Q: The target is plasmid stabilization protein, from bacteria: MTPISILHEAEIELWEAVQFYENRCAGLGLDFEREIKAAIELIQRSPGRWPLRKDGTRRYLIHRFPYFVVYLIHKGHVWIIAFAHCRRKPGYWSGRARRAEPRRRRRRE

The starting minibinder is: MTEREKRIYKLAQEALDETLEGMLEVISEYFGPDVDDFELLLQNPSGGEDSFDTVEDVFQYMFEELYKDVEYELQ

Predicted starting complex, target first:
């Protein structure tokens, strides 16, 4: 299976969505998380299945929820850089692609 | 290609005139049988700036991306 990592900003987006949906409807946040897990598994099995865009990213619309999983492939490694709600500006994640490099560059606050 | 994916492709081809009803049918089929509250689902949880003025534009964006995915797979 292709190795996969999730960028910190994407982890925040996932957590925010799970919390948002769960607060509005019990169980909905868990359903969202289930769809995200299924999407990640599908991407791991076939990382090249979705079209490569100009910014070097690929995106997969998940089922049931209006979210794209935005990812890229770098040196045989899948980086998930966003869980992007469809109302957000397409391409808002473009600056994150540089931070998905293997070298760590983080500020601890 | 699954039977569900084949059905979605056929619906997308039939909705090539890009009417809202056609796009909604394609997106509803893709999202699956458990979706019943688009108003809630279309709220942006992340607090980022919304890009689209109307719900129709959001559905058109999703439809266009899904159509590209199907075309790419069928190459």
């Amino acid at each position: 299976m292709t190795p996969i990592s999730i960028l910190h900003e994407a982890e925040i987006e996932l957590w925010e969505a799970v919390q948002f949906y769960e607060n509005r409807c019990a169980g909905l946040g868990l359903d969202f998380e289930r769809e995200i897990k299924a999407a990640i598994e599908l991407i791991q099995r076939s990382p090249g299945r979705w079209p490569l865009r100009k910014d070097g990213t690929r995106r997969y619309l998940i089922h049931r929820f209006p979210y794209f999983v935005v990812y890229l492939i770098h040196k045989g490694h899948v980086w998930i850089i966003a869980f992007a709600h469809c109302r957000r500006k397409p391409g808002y994640w473009s600056g994150r692609a540089r931070r998905a490099e293997p070298r760590r560059r983080r500020r601890r606050e | 290609m699954t039977e569900r994916e084949k059905r979605i492709y056929k619906l997308a081809q039939e909705a090539l005139d890009e009417t809202l009803e056609g796009m909604l049918e394609v997106i509803s089929e893709y999202f699956g049988p458990d979706v019943d509250d688009f108003e809630l689902l279309l709220q942006n949880p992340s607090g980022g700036e919304d890009s689209f003025d109307t719900v129709e534009d959001v559905f058109q964006y999703m439809f266009e991306e899904l159509y590209k995915d199907v075309e790419y797979e069928l190459q």

A: All structures and binding effects here are computed, not measured.

Q: With the substitutions Y30F and D34I, would the binder hold the target more firmly?

A: No, far less firmly, by prediction. In helix 1, F30 still lies against target L61 and H63 but loses tyrosine's hydrogen bonds to both. In the following loop, I34 adds target F65 to its R64 contact. The missing hydroxyl may matter, but neither substitution is tested alone.

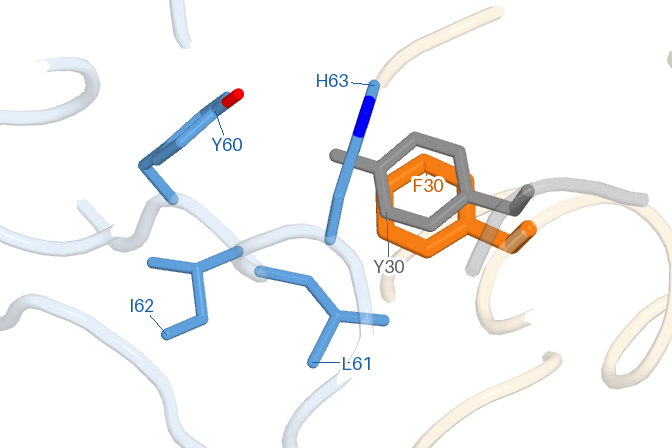
Y30F, with the old side chain gray, the new one orange, and target Y60, L61, I62 and H63 blue. Dashes in these pictures mark polar contacts in a single prediction; the description keeps to bonds found in a majority of the models.

Q: If D34E and P45A were made, would binding suffer?

A: Yes, predicted binding suffers greatly, and the mutant cannot be placed reliably. The binder's loop residue P45 normally nestles among target A17, F20, Y67 and H85. Alanine may fill that pocket poorly, though D34E could also contribute.

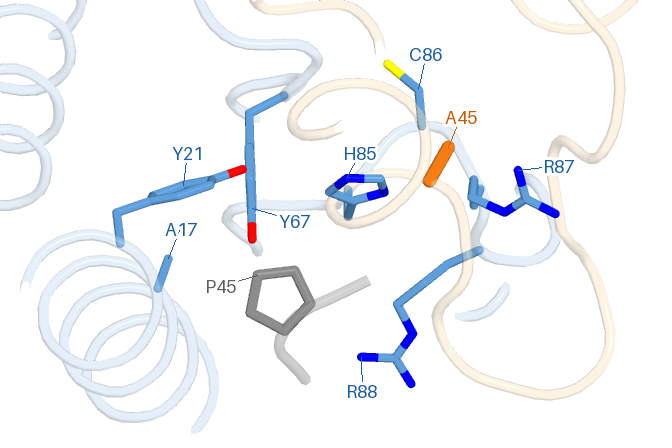
P45A, laid onto the earlier pose, near target A17, Y67 and H85.

Q: How do V58Y and E65W affect recognition of the target?

A: Modelled recognition is essentially the same. In helix 3, Y58 trades target R87 for P66, while W65 gives up a salt bridge with target R53 and meets R59. The binder shifts without benefit, so the start remains the working design.

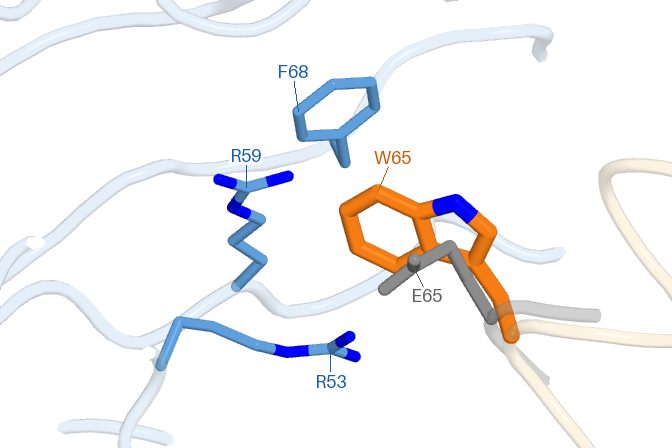
E65W beside target R53, R59 and F68.

Q: Would D34W and Y72M give a firmer hold?

A: No, a much weaker one is predicted. W34 adds target L28, and M72 keeps tyrosine's contacts with target R49, W50 and P51. The cost may lie elsewhere, as binder F31 loses a backbone hydrogen bond to target R64 and binder D50 its salt bridge with target R87.

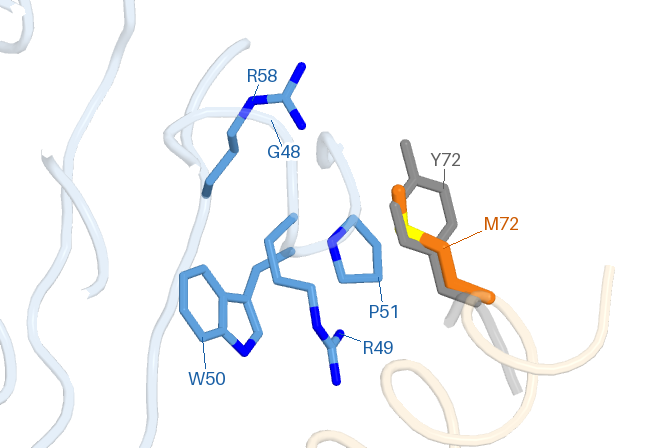
Y72M beside target R49, W50 and P51.

Q: Would binding suffer with Y72V alone?

A: Yes, it is expected to. Near the end of helix 3, tyrosine spans target R49, W50 and P51, whereas valine reaches only P51. It is probably too short to cover this loop.

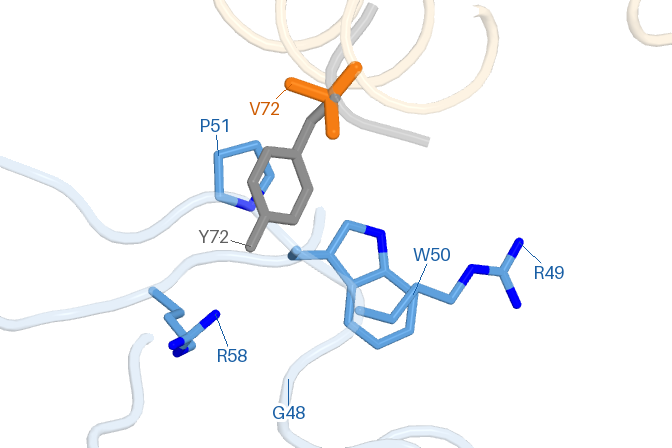
Y72V beside target R49, W50 and P51.

Q: What does V58Q do to recognition?

A: Predicted recognition improves greatly, and this becomes the working design. Glutamine touches target C86 and R87 just as valine does, so local contacts don't explain the gain. Helix 1 changes partners, which may contribute: binder T19 gains target L61 and binder M23 gains target R64 and F65, while binder R4, E5 and Y30 lose contacts.

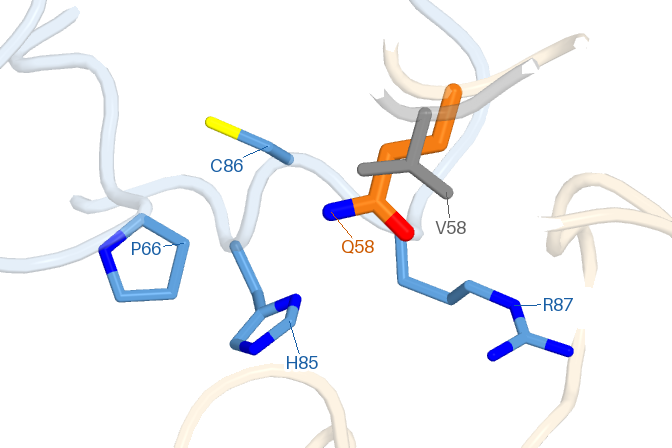
V58Q beside target C86 and R87.

Q: Would the binder grip more firmly with L42Y and Y72K?

A: No, the predicted grip is far weaker, with no dependable placement. L42, in helix 2, only grazes the target, but Y72 covers target R49 to P51 and hydrogen-bonds to the G48 backbone. Lysine may be unwelcome beside that arginine, though either substitution could be responsible.

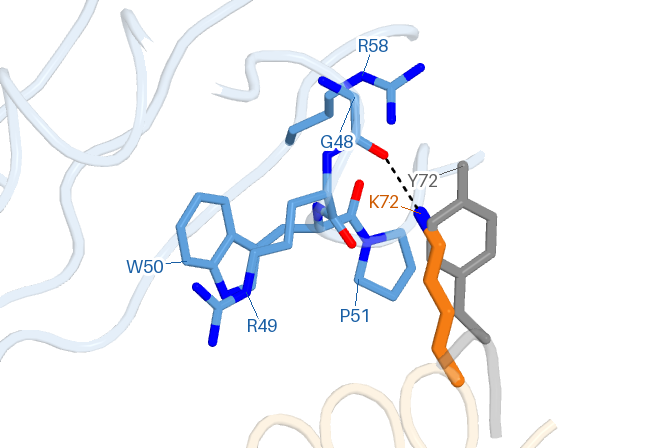
Y72K with target G48, R49, W50 and P51.

Q: If T19V were made, would binding suffer?

A: No, it is predicted to hold steady. This helix 1 position rests on target L61 and H63 either way, suggesting threonine's hydroxyl is dispensable. The working design keeps T19.

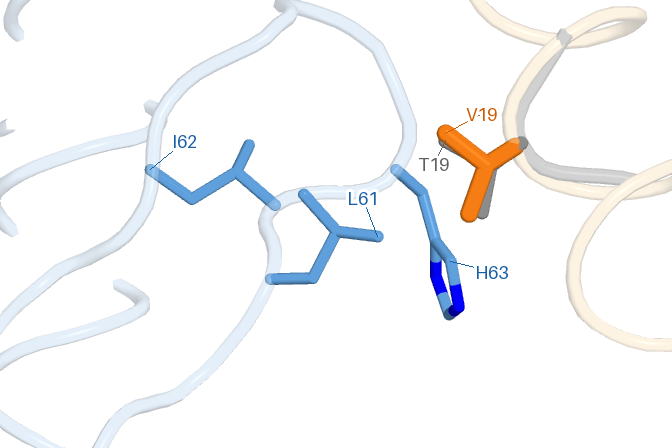
T19V beside target L61, I62 and H63.

Q: How do D50E and Y61L affect recognition?

A: Computed recognition is about the same, and neither is kept. In the loop, E50 swaps a backbone hydrogen bond with target K89 for contact with R87. In helix 3, leucine largely gives up tyrosine's packing against target F68 and P90. A new salt bridge from binder E39 to target R87 may compensate.

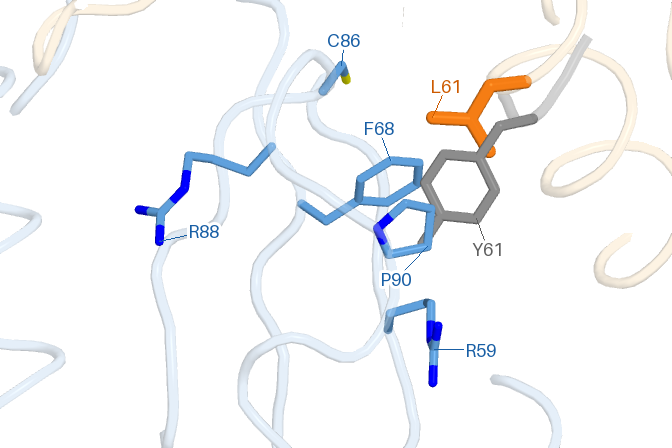
Y61L beside target F68, C86 and P90.

Q: Would Y9R tighten the hold?

A: No, the expected hold is about as firm as before. Neither side chain at this helix 1 position consistently reaches the target, and Y9 stays.

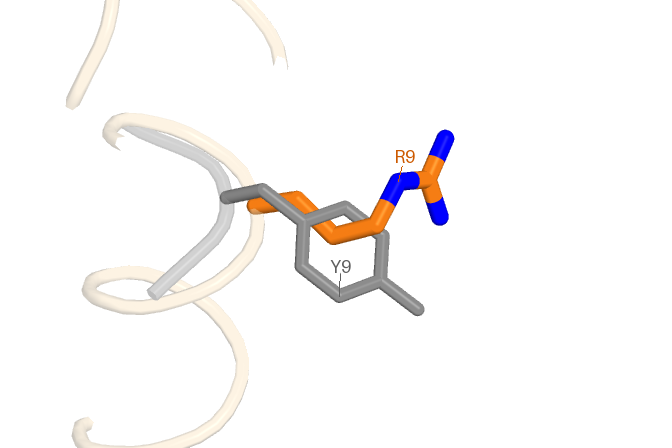
Y9R, with no target residue near enough to draw.

Q: Would binding suffer with L42Y and P45F?

A: Yes, predicted binding falls sharply. F45 leaves proline's pocket and touches target R88 instead, while Y42 hydrogen-bonds through its backbone to target H85. The binder shifts, and its M23 loses target R64 and F65. Phenylalanine may be too bulky for the pocket, but its effect isn't isolated.

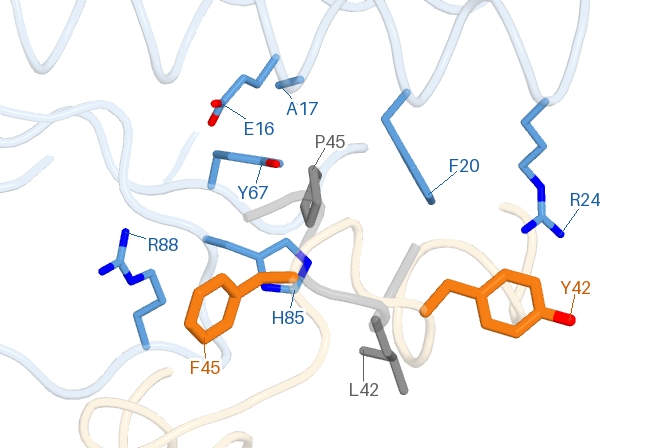
P45F and L42Y near target F20, Y67, H85 and R88.

Q: What is the effect of L41I and P45I on recognition?

A: Modelled recognition suffers badly, and no trustworthy pose emerges. Binder L41, in helix 2, normally touches target P66 and bonds through its backbone to H85. Isoleucine branches close to the backbone and might fit poorly there, in proline's pocket, or both.

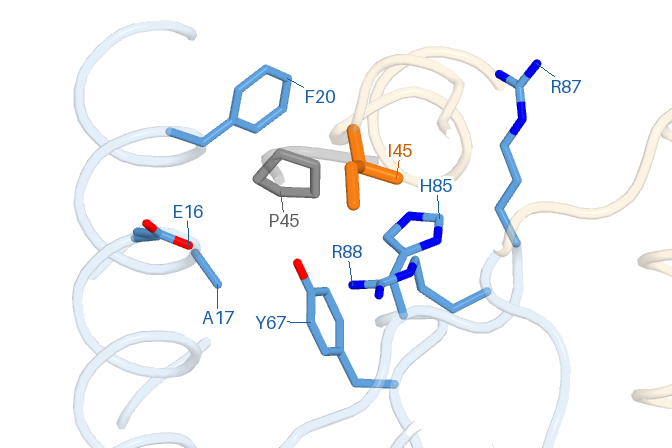
P45I with target A17, F20, Y67 and H85.

Q: With Q43T and F52Y, would the binder hold on more firmly?

A: No, about as firmly, by prediction, so neither is kept. T43 retains target F20 and H85, and Y52 retains target R87 and P90 while losing R88 and K89. Both loop positions hydrogen-bond through their backbones, which may explain the tolerance.

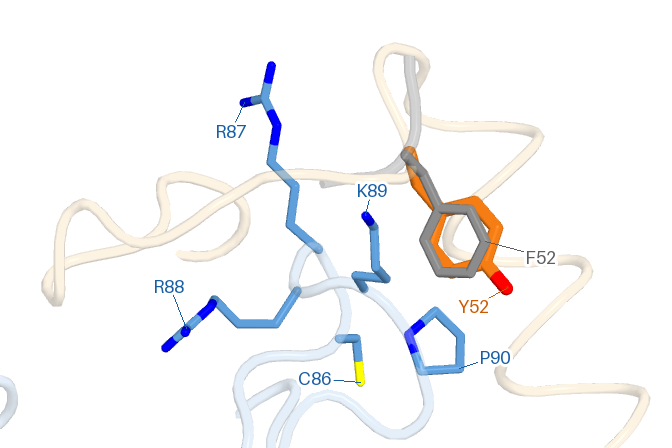
F52Y beside target R87, R88, K89 and P90.

Q: If A15L were made, would binding suffer?

A: No, computed binding holds steady. Neither alanine nor leucine makes lasting target contact from this helix 1 position, and A15 stays.

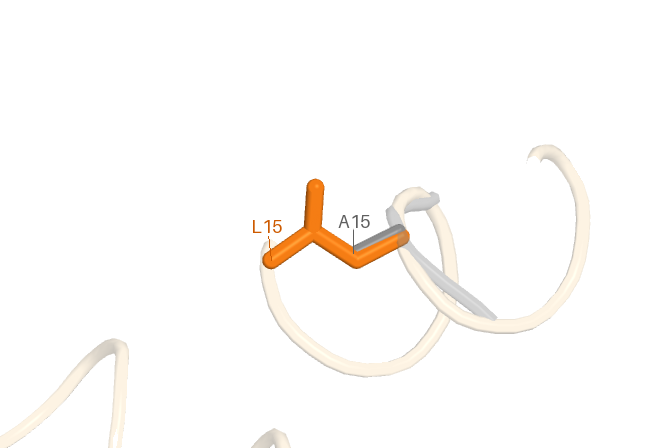
A15L, with no target residue near enough to draw.

Q: How do G22A and M23Y affect recognition?

A: Predicted recognition improves, and both join the working design. In helix 1, A22 settles against target H63 and R64, which glycine only brushes. Y23 keeps methionine's contacts with target R64, F65 and P66 and adds a hydrogen bond to the F65 backbone.

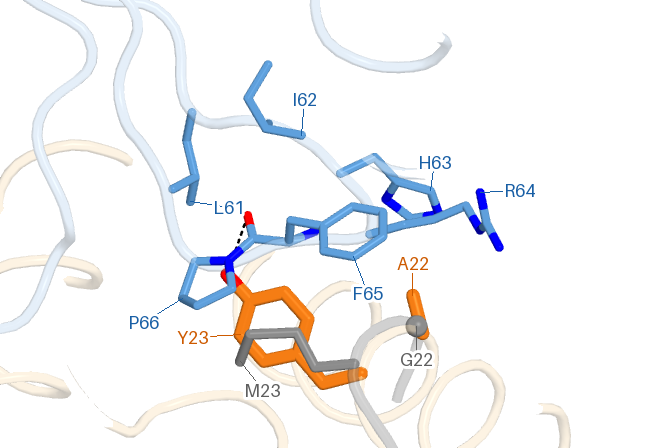
M23Y and G22A beside target H63, R64, F65 and P66.

Q: Would V26A and S51D give a firmer grip?

A: No, a far weaker one is expected. In the loop, D51 gains a salt bridge with target R87, but in helix 1, A26 loses valine's contacts with target R64 and F65. Binder A22 and Y23 also lose target R64, so disturbing this helix may outweigh the new charge pair.

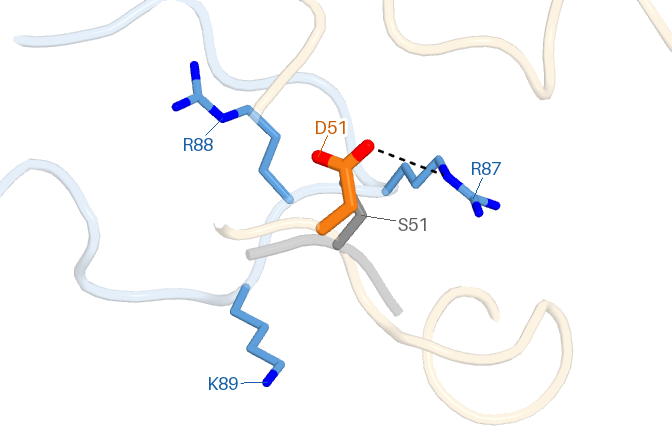
S51D beside target R87, R88 and K89.

Q: Would binding suffer with L41K and S51T?

A: Yes, severely in the prediction, which finds no reliable pose. Binder L41 normally sits against target Y21, F65 and P66, a hydrophobic patch where a charge is probably costly. S51T, beside target R87, may share the blame.

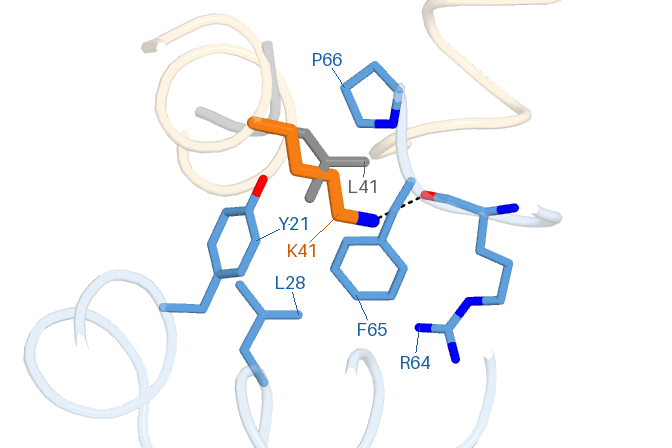
L41K with target Y21, F65 and P66.

Q: What does Y23M do to recognition?

A: Modelled recognition suffers greatly. With A22 still present, methionine makes no stable target contact, losing tyrosine's packing on target R64 to P66 and its hydrogen bond. Binder L41 also loses target Y21 and F65. This suggests Y23 anchors the region in the working design.

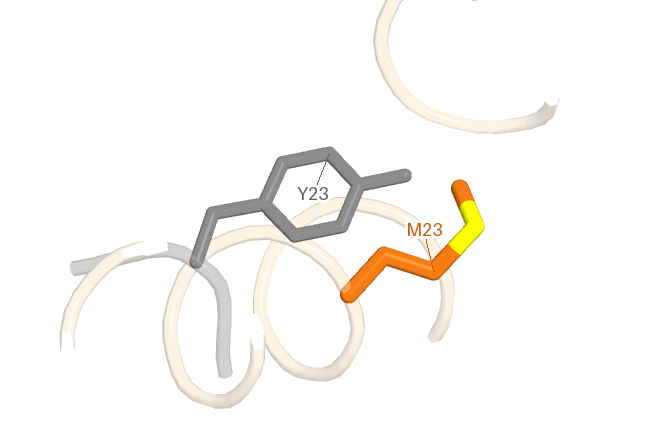
Y23M, with the old binder laid onto the new pose and no target residue near enough to draw.

Q: With V26T and Q58V, would the binder hold more firmly?

A: Yes, a firmer hold is predicted, and both are kept. T26 replaces valine's packing with a hydrogen bond to target R64. V58 still touches target C86 and R87 but lacks the hydrogen bond Q58 makes to R87 at this stage. Glutamine's earlier advantage may depend on its surroundings, or T26 may outweigh its loss.

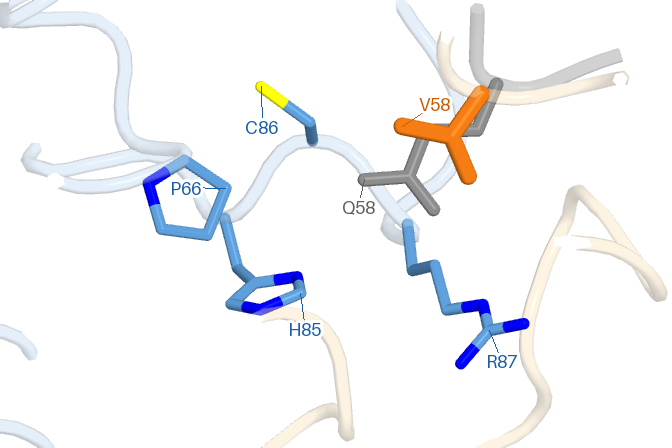
Q58V beside target C86 and R87.

Q: Which design is best overall?

A: This last one, carrying G22A, M23Y and V26T, is predicted to bind far better than the start: MTEREKRIYKLAQEALDETLEAYLETISEYFGPDVDDFELLLQNPSGGEDSFDTVEDVFQYMFEELYKDVEYELQ

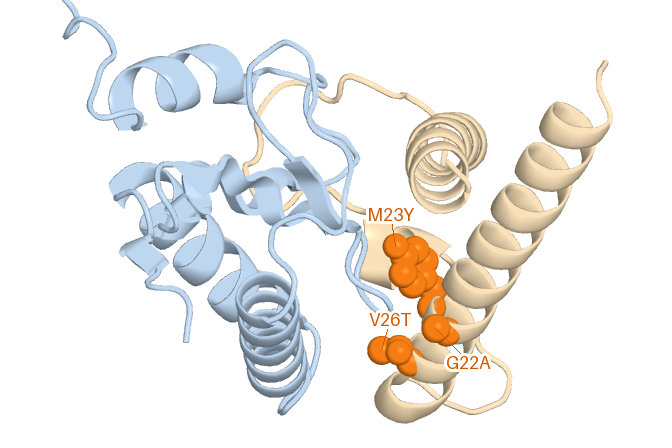
The final complex, target pale blue and binder pale orange, with G22A, M23Y and V26T as orange spheres.

Q: What does this target want from a binder?

A: The predictions favor covering the target's H63 to P66 loop with helix 1. The clearest support is for tyrosine at 23, offering both a ring and a hydrogen bond. Small A22 and polar T26 accompany it, though each helps only as part of a pair.

They also favor keeping hydrophobic L41 against target F65 and P66, compact P45 against target F20 and H85, and a backbone able to hydrogen-bond with target H85 and R87. In helix 3, aromatic Y72 suits target R49 to P51, while valine or glutamine can serve at 58, depending on context.

They argue against shortening 72 to valine and, less certainly because the substitutions come paired, against replacing L41 or P45 or trimming 26 to alanine. Changes away from the interface, at 9 and 15, bring no predicted gain.